Designing a nanobody against cytochrome C2

The target, cytochrome C2 from Alphaproteobacteria: MAIDRLDAGNKIFSLGVRYNGVVTTAGIVAEDLKADARGQATQILKTIDKVLSHFGTSKGRLLTASLWVSDIRHRAGVNEAWLEWVDQAALPTRATVEAKLADPAMLVEIQVSAAV

The starting nanobody: QVQLVETGGGLVQAGGSLRLSCATSGFILELFSLGWYRQAPGKERELVASIRRSGSTKYADSVKGRFTISRDNAKNTISLEMNSLKPDDTAVYYCNILNGFYGPAENWGQGTQVTVSS

The two are predicted to dock like this:
Amino acid sequence: MAIDRLDAGNKIFSLGVRYNGVVTTAGIVAEDLKADARGQATQILKTIDKVLSHFGTSKGRLLTASLWVSDIRHRAGVNEAWLEWVDQAALPTRATVEAKLADPAMLVEIQVSAAV
Amino acid sequence: QVQLVETGGGLVQAGGSLRLSCATSGFILELFSLGWYRQAPGKERELVASIRRSGSTKYADSVKGRFTISRDNAKNTISLEMNSLKPDDTAVYYCNILNGFYGPAENWGQGTQVTVSS
């Protein structure tokens, strides 16, 4: 089976990969890091929509979601953005944990997989 | 793979104008901030204009007011309109992805030569 890769513009990782009917995204962070946790999550989820659409799928076919927050207190704001975005008929598995992220201003990072 | 193809350079008299174009492929253009760089002989490559995903722009002092960067996400292109050109603008011009979350871009095109005669 062919592996289809969406370039992230660097030599370290792919922005998304499709293999055997499944798409997995990279961990996605917000561009505008001055936003609060809700705003950062909103930006991330919009980016995820575009990556999934590139591979011919959508949030209606989510399988898994991994969320890393810099402080667990950000979870409430992230959930506000998530609930506005997610397809209630197609909820993925989801894990949310606290972790130091690559930049102190990053409040949340999200990685998903979806069926194609 | 990221591909960037620059066109639109040429020889122009001082005070003249040129419009550079950068055709992009292999990535989702609207997810990236991009810039135009230039490199004169014997000098380091320098960023002269940048455009964010939001559309906001920044310019080097040496080109501010004379150059305009724009993007067309639907056509996968970035453009640089250059007005009031000076001999000091003579260089090879390149477009590329800006250093985003994950380090510097390493996929450079051949560039397009701009030569401004006095």
């Amino acid at each position: 089976m062919a592996i289809d890769r969406l370039d992230a513009g660097n030599k370290i990782f792919s922005l998304g990969v499709r293999y055997n009917g499944v798409v997995t995204t990279a961990g996605i962070v917000a561009e505008d890091l001055k936003a609060d946790a809700r705003g950062q999550a909103t930006q991330i989820l919009k980016t995820i929509d575009k990556v999934l659409s590139h591979f011919g799928t959508s949030k209606g076919r989510l399988l898994t979601a991994s969320l890393w927050v810099s402080d667990i207190r950000h979870r409430a704001g992230v959930n506000e953005a998530w609930l506005e975005w997610v397809d209630q008929a197609a909820l993925p598995t989801r894990a949310t944990v606290e972790a130091k992220l690559a930049d102190p201003a990053m409040l949340v990072e999200i990685q998903v997989s979806a069926a194609v | 793979q990221v591909q960037l193809v620059e066109t639109g350079g040429g020889l122009v008299q001082a005070g003249g104008s040129l419009r550079l174009s950068c055709a992009t492929s292999g990535f989702i253009l609207e997810l990236f901030s991009l810039g135009w760089y230039r490199q004169a002989p014997g000098k380091e490559r320098e960023l002269v204009a940048s455009i964010r995903r939001s559309g906001s722009t920044k310019y080097a002092d040496s080109v501010k007011g004379r150059f305009t960067i724009s993007r067309d996400n639907a056509k996968n292109t970035i453009s640089l309109e250059m007005n009031s050109l000076k001999p000091d603008d003579t260089a090879v011009y390149y477009c590329n992805i800006l250093n985003g979350f994950y380090g510097p871009a390493e996929n450079w095109g051949q560039g397009t030569q701009v030569t401004v005669s006095s």

The site combines a target loop from Asp7 to Phe13, strand residues Leu6 and Leu15, another loop bearing Glu31, and a helix presenting Thr47, Lys50 and His54. Numbering is sequential along each chain, not by an antibody scheme. Replacements are always in the nanobody, and each design is compared with the baseline, the best so far. All structures and outcomes here come from computation, not from measurements of binding.

What does Ile28Asn + Glu106Val do? Ile28 in CDR1 rests against target Leu6 and His54, while Glu106 in CDR3 forms a salt bridge with target Lys11.

Result: Predicted binding is about unchanged, so the baseline stays. Asn28 hydrogen-bonds to target His54 and Val106 meets target Gly9 and Asn10, but salt bridges to target Lys11 and Lys50 disappear. Gains and losses may cancel.

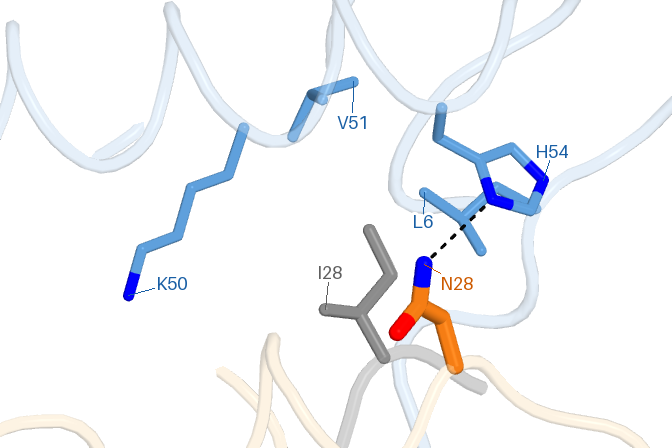
Ile28Asn beside target Leu6, Lys50, Val51 and His54, with the old side chain gray, the new orange and the target blue. Dashes in these pictures mark polar contacts in a single prediction; a bond that most other predictions lack is treated as absent in the text.

How does Gly103Ile + Glu106Ala fare? Gly103 in CDR3 has no lasting contact, and Glu106 pairs with target Lys11.

Result: A predicted gain makes this the baseline. Ile103 lies against target Asn10, while Ala106 and Pro104 form backbone hydrogen bonds with the backbones of target Gly9 and Lys11, respectively. Closer pairing of the loops probably outweighs the lost salt bridge, though neither replacement can be credited alone.

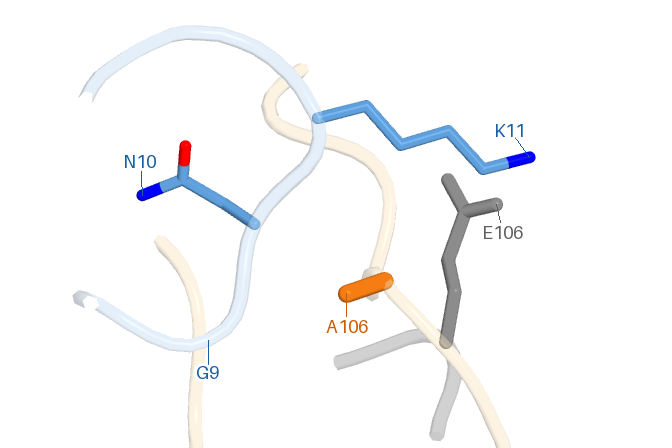
Glu106Ala with target Gly9, Asn10 and Lys11.

What about Ile28Phe + Arg52Lys? Ile28 touches target Leu6 and His54, and Arg52 in CDR2 forms a salt bridge with target Glu31.

Result: The design ranks far lower, with no reliable binding arrangement. The ring may crowd the site, or lysine may substitute poorly for arginine despite its matching charge.

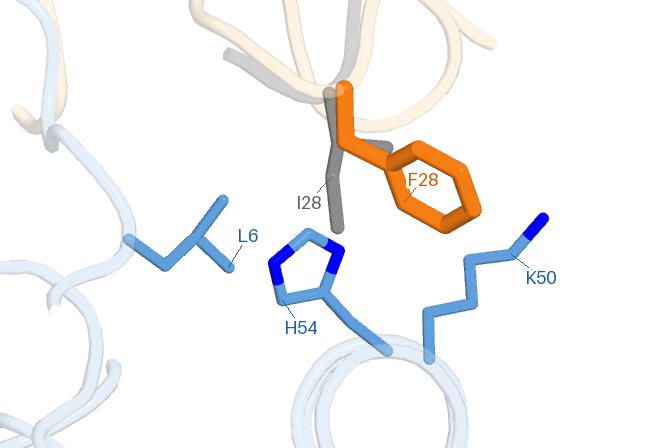
Ile28Phe with target Leu6, Lys50 and His54.

What follows from Ala105Pro? Ala105 in CDR3 only grazes target Gly9, Asn10 and Lys11.

Result: It ranks about level and is not kept. Pro105 makes no lasting contact, and both neighboring backbone hydrogen bonds vanish. The contacts leave unexplained why this costs so little.

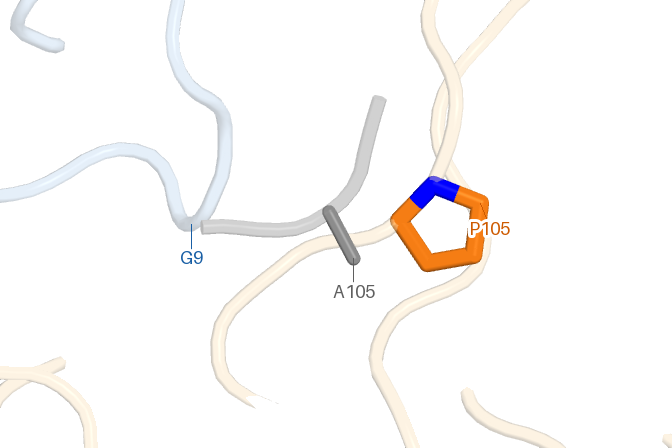
Ala105Pro near target Gly9.

How does Ile28Thr + Arg53Asn compare? Ile28 contacts target Leu6 and His54, while Arg53 in CDR2 hydrogen-bonds to target Thr47 and the backbone of target Glu31.

Result: The predicted loss is large, and no dependable complex emerges. Threonine offers less nonpolar surface, and asparagine probably cannot span both of arginine's partners.

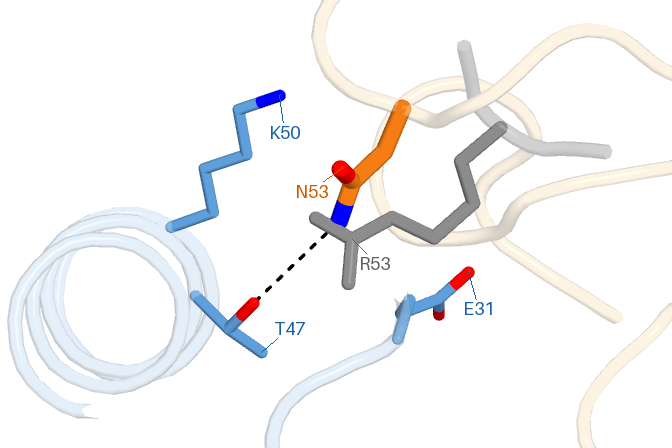
Arg53Asn with target Glu31, Thr47 and Lys50.

What does Leu31Val do? Leu31 in CDR1 sits against target Thr47 and Lys50.

Result: It is predicted to weaken binding. Val31 keeps both partners, but its shorter side chain probably fills the space against the helix less well.

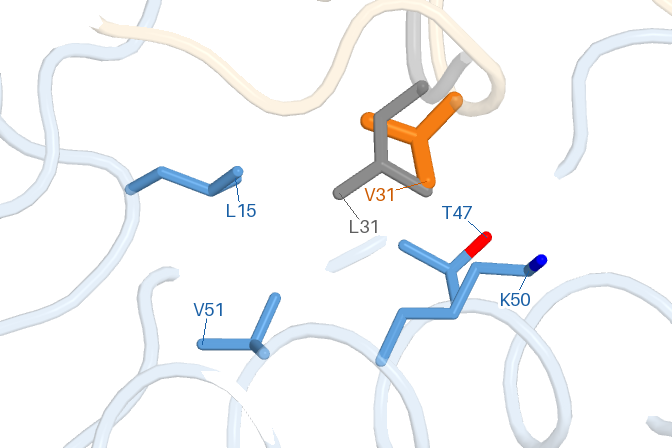
Leu31Val with target Leu15, Thr47, Lys50 and Val51.

And Phe32Gly + Ala106Met? Phe32 in CDR1 covers target Ala8 and Leu15, and Ala106 nestles against target Gly9 and Asn10.

Result: This is expected to be a much weaker binder, and its placement is uncertain. Removing the ring may leave a cavity, while methionine may push the paired loops apart.

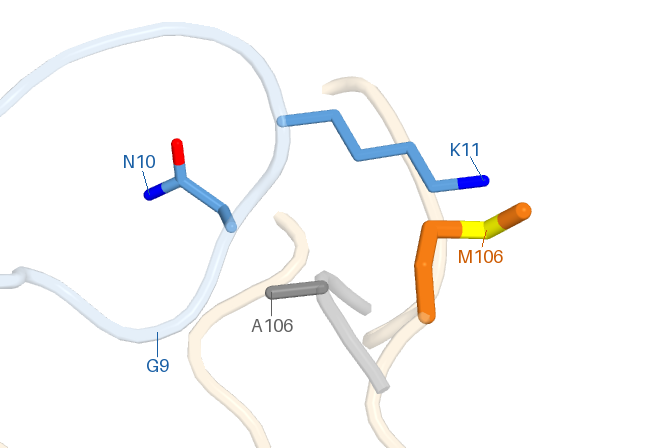
Ala106Met, laid onto the baseline pose, with target Gly9, Asn10 and Lys11.

What happens with Ile28Glu + Leu31Pro? Ile28 meets target Leu6 and His54, and Leu31 meets target Thr47 and Lys50.

Result: The design ranks far lower and finds no convincing fit. A charge beside target Leu6 and a proline constraining CDR1 could each disrupt the nonpolar packing.

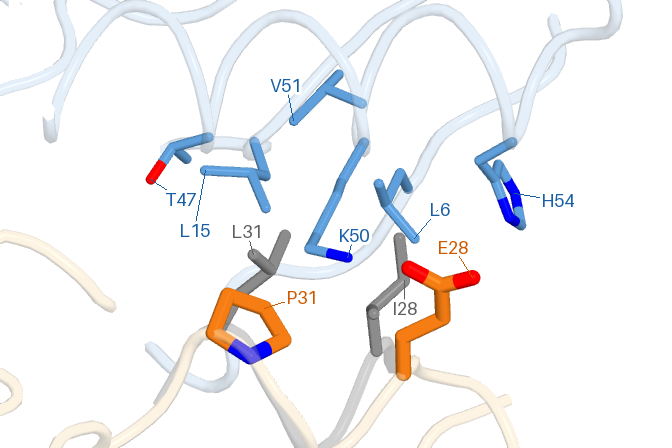
Leu31Pro + Ile28Glu, laid onto the baseline pose, with target Leu6, Leu15, Thr47, Lys50, Val51 and His54.

Where does Phe32Trp + Arg52Gln rank? Phe32 contacts target Ala8 and Leu15, and Arg52 pairs with target Glu31.

Result: It ranks lower. Both residues keep their partners, but neutral Gln52 forms no salt bridge. Binder Leu31 also loses target Thr47, and framework Val2 its hydrogen bond to target Asp7, suggesting that the larger ring may shift the fit.

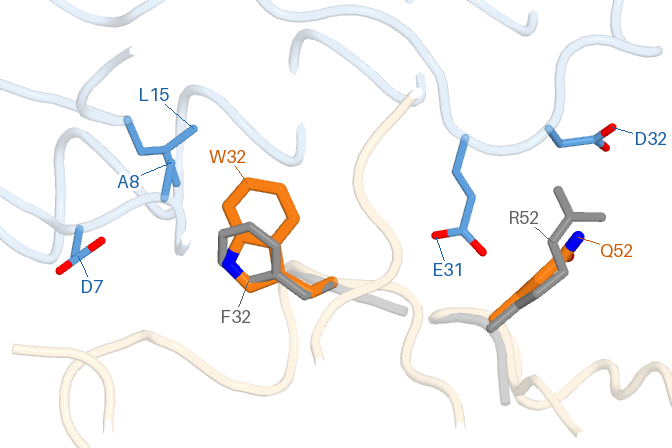
Phe32Trp + Arg52Gln with target Asp7, Ala8, Leu15, Glu31 and Asp32.

What is the effect of Ser33Gly? Ser33 in CDR1 hydrogen-bonds to target Glu31.

Result: It is predicted to strengthen binding and becomes the baseline. Gly33 hardly reaches target Glu31, and binder Arg52 loses its salt bridge there. These contacts do not explain the gain; glycine may let the loop settle more comfortably.

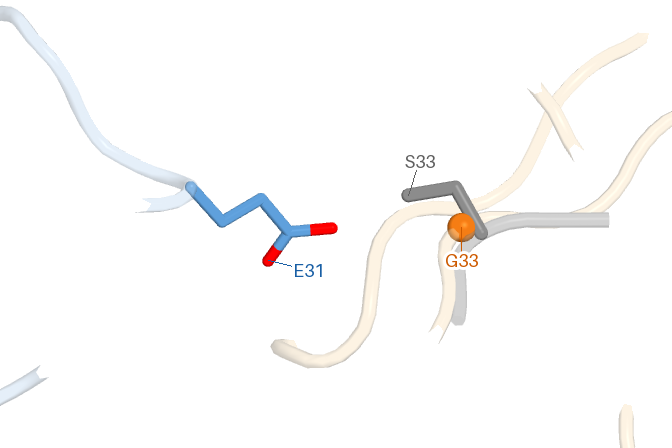
Ser33Gly near target Glu31.

How does Glu30Pro + Ile97Asn fare? Glu30 in CDR1 forms a salt bridge with target Lys50, while Ile97 in CDR3 brushes target Ala8 and Gly9.

Result: A large predicted loss follows, with no trustworthy placement. Proline removes the charge and restricts the backbone, and asparagine may unsettle the base of CDR3.

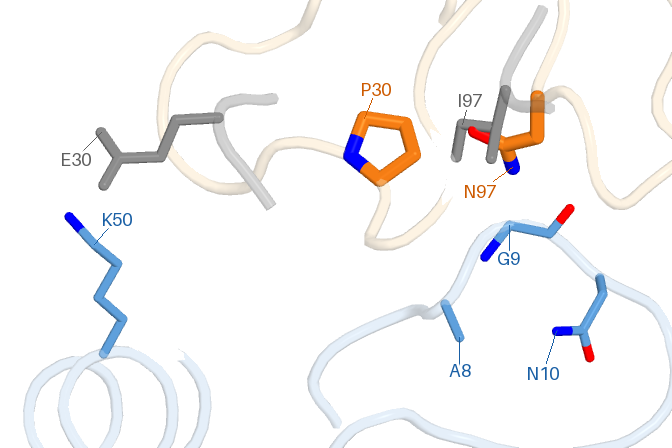
Ile97Asn + Glu30Pro, laid onto the baseline pose, with target Ala8, Gly9, Asn10 and Lys50.

What about Ile28Arg + Ile103Leu? Ile28 lies against target Leu6 and His54, and Ile103 against target Asn10.

Result: Much weaker binding is predicted, and the complex is poorly defined. Arginine brings bulk and positive charge near target Lys50, though leucine's different branching could also matter.

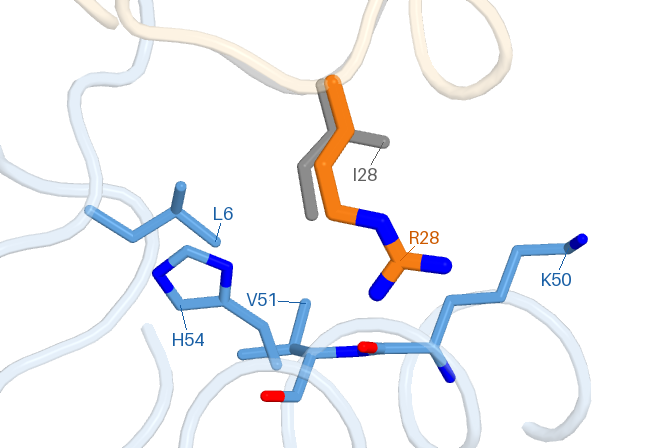
Ile28Arg, laid onto the baseline pose, with target Leu6, Lys50, Val51 and His54.

What does Arg52Gly + Pro104Val do? Arg52 touches target Glu31. Pro104 contacts target Lys11 and Ile12, with a backbone hydrogen bond to the former.

Result: It ranks far lower, without a reliable arrangement. Glycine removes a contacting side chain, and losing proline may loosen CDR3.

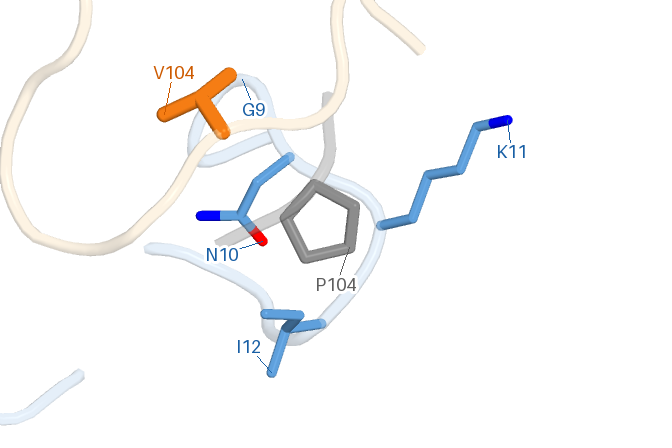
Pro104Val with target Gly9, Asn10, Lys11 and Ile12.

What comes of Leu29Phe + Leu34Met? Neither CDR1 leucine has a lasting contact with the target.

Result: The design is expected to be a stronger binder and becomes the baseline. Neither new residue contacts the target steadily either, so any benefit may come from internal packing that supports CDR1.

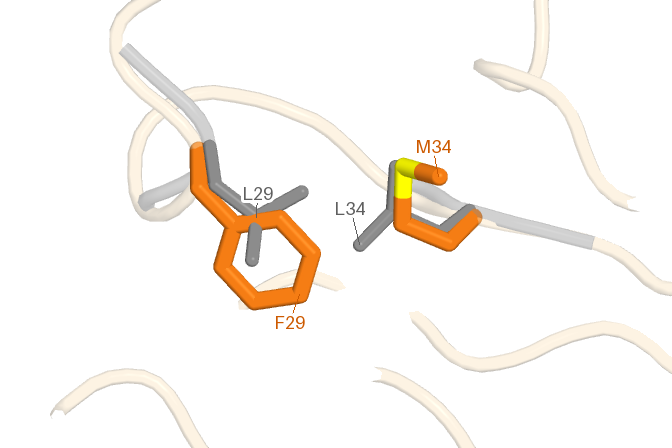
Leu29Phe + Leu34Met, with no target residue close enough to draw.

How does Glu30Tyr compare? Glu30 rests against target Lys50 and pairs with its charge.

Result: This is a predicted loss. Tyr30 still touches the lysine but forms no salt bridge, which probably accounts for part of the drop. Binder Val2 also loses its hydrogen bond to target Asp7, and Leu31 its contact with target Thr47.

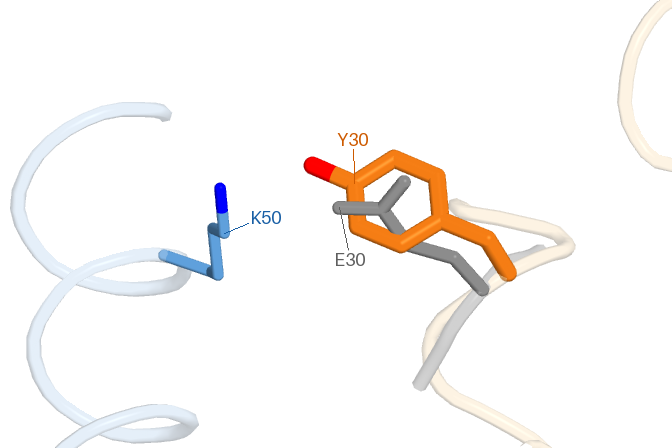
Glu30Tyr beside target Lys50.

And Phe27Asp + Arg53Val? Phe27 in CDR1 skims target Asp7, while Arg53 links target Glu31 and Thr47.

Result: The pair is predicted to weaken binding greatly. Val53 keeps the contacts with target Glu31 but not the hydrogen bond to target Thr47, and binder Ile28 loses target His54. Asp27 makes no lasting contact and may be repelled by target Asp7.

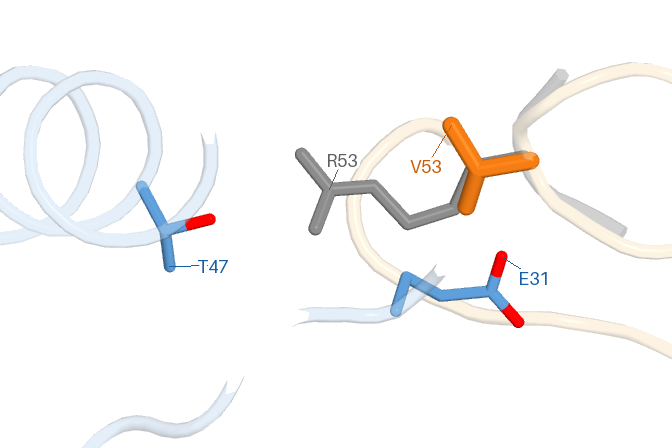
Arg53Val with target Glu31 and Thr47.

What happens with Ile28His + Leu31Ile? Ile28 contacts target Leu6 and His54, and Leu31 contacts target Thr47 and Lys50.

Result: The design ranks far lower, with no credible complex. A polar ring and altered branching may both fit poorly along the helix.

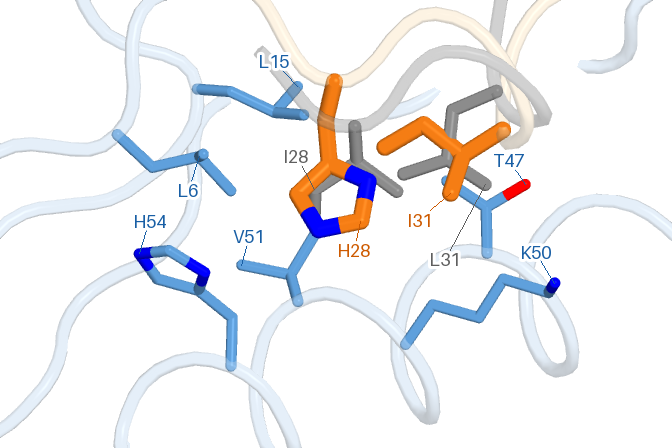
Leu31Ile + Ile28His with target Leu6, Leu15, Thr47, Lys50, Val51 and His54.

Where does Ile28Val + Pro104Glu rank? Ile28 spans target Leu6 and His54, while Pro104 lies along target Lys11 and Ile12.

Result: The predicted loss is large. Val28 reaches only target Leu6, Glu104 has no lasting contact, and binder Ile103 leaves target Asn10. New contacts elsewhere in CDR3 suggest a rearrangement that fails to compensate.

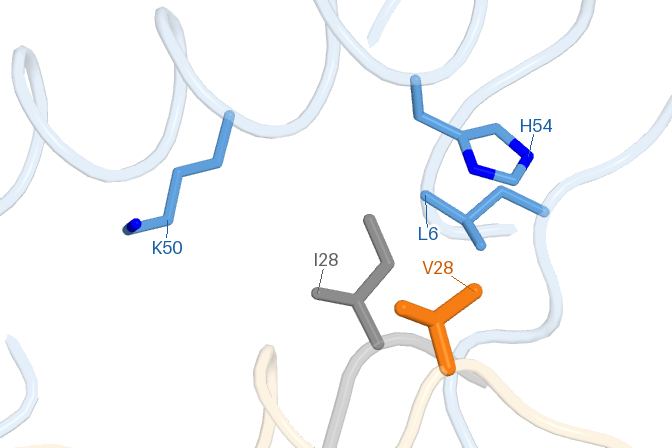
Ile28Val with target Leu6, Lys50 and His54.

The best design carries Leu29Phe + Ser33Gly + Leu34Met + Gly103Ile + Glu106Ala. It ranks far higher than the start, with a moderately confident predicted interface.

Its sequence: QVQLVETGGGLVQAGGSLRLSCATSGFIFELFGMGWYRQAPGKERELVASIRRSGSTKYADSVKGRFTISRDNAKNTISLEMNSLKPDDTAVYYCNILNGFYIPAANWGQGTQVTVSS

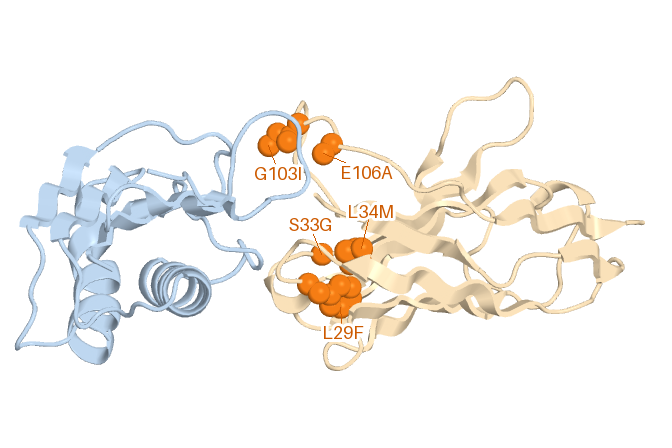
The final complex, target pale blue and binder pale orange, with side chains that differ from the start as orange spheres.

What does this target want from a binder? The predictions favor nonpolar CDR1 side chains: Ile28 against target Leu6 and His54, Leu31 against target Thr47 and Lys50, and Phe32 over target Ala8 and Leu15. Single replacements support full-length leucine at binder position 31, an acid at 30 facing target Lys50, and glycine at 33. The case for Ile28 and Phe32 is less certain, since neither is replaced alone.

Paired replacements also favor Arg52 and Arg53 beside target Glu31, Phe29 with Met34 behind the interface, and a CDR3 that hugs target Gly9 to Ile12 through nonpolar Ile103, rigid Pro104 and small Ala106. Framework Val2 adds contact with target Asp7. The predictions discourage shortening the CDR1 anchors, putting charge or rings at position 28, and preserving every salt bridge at the expense of fit.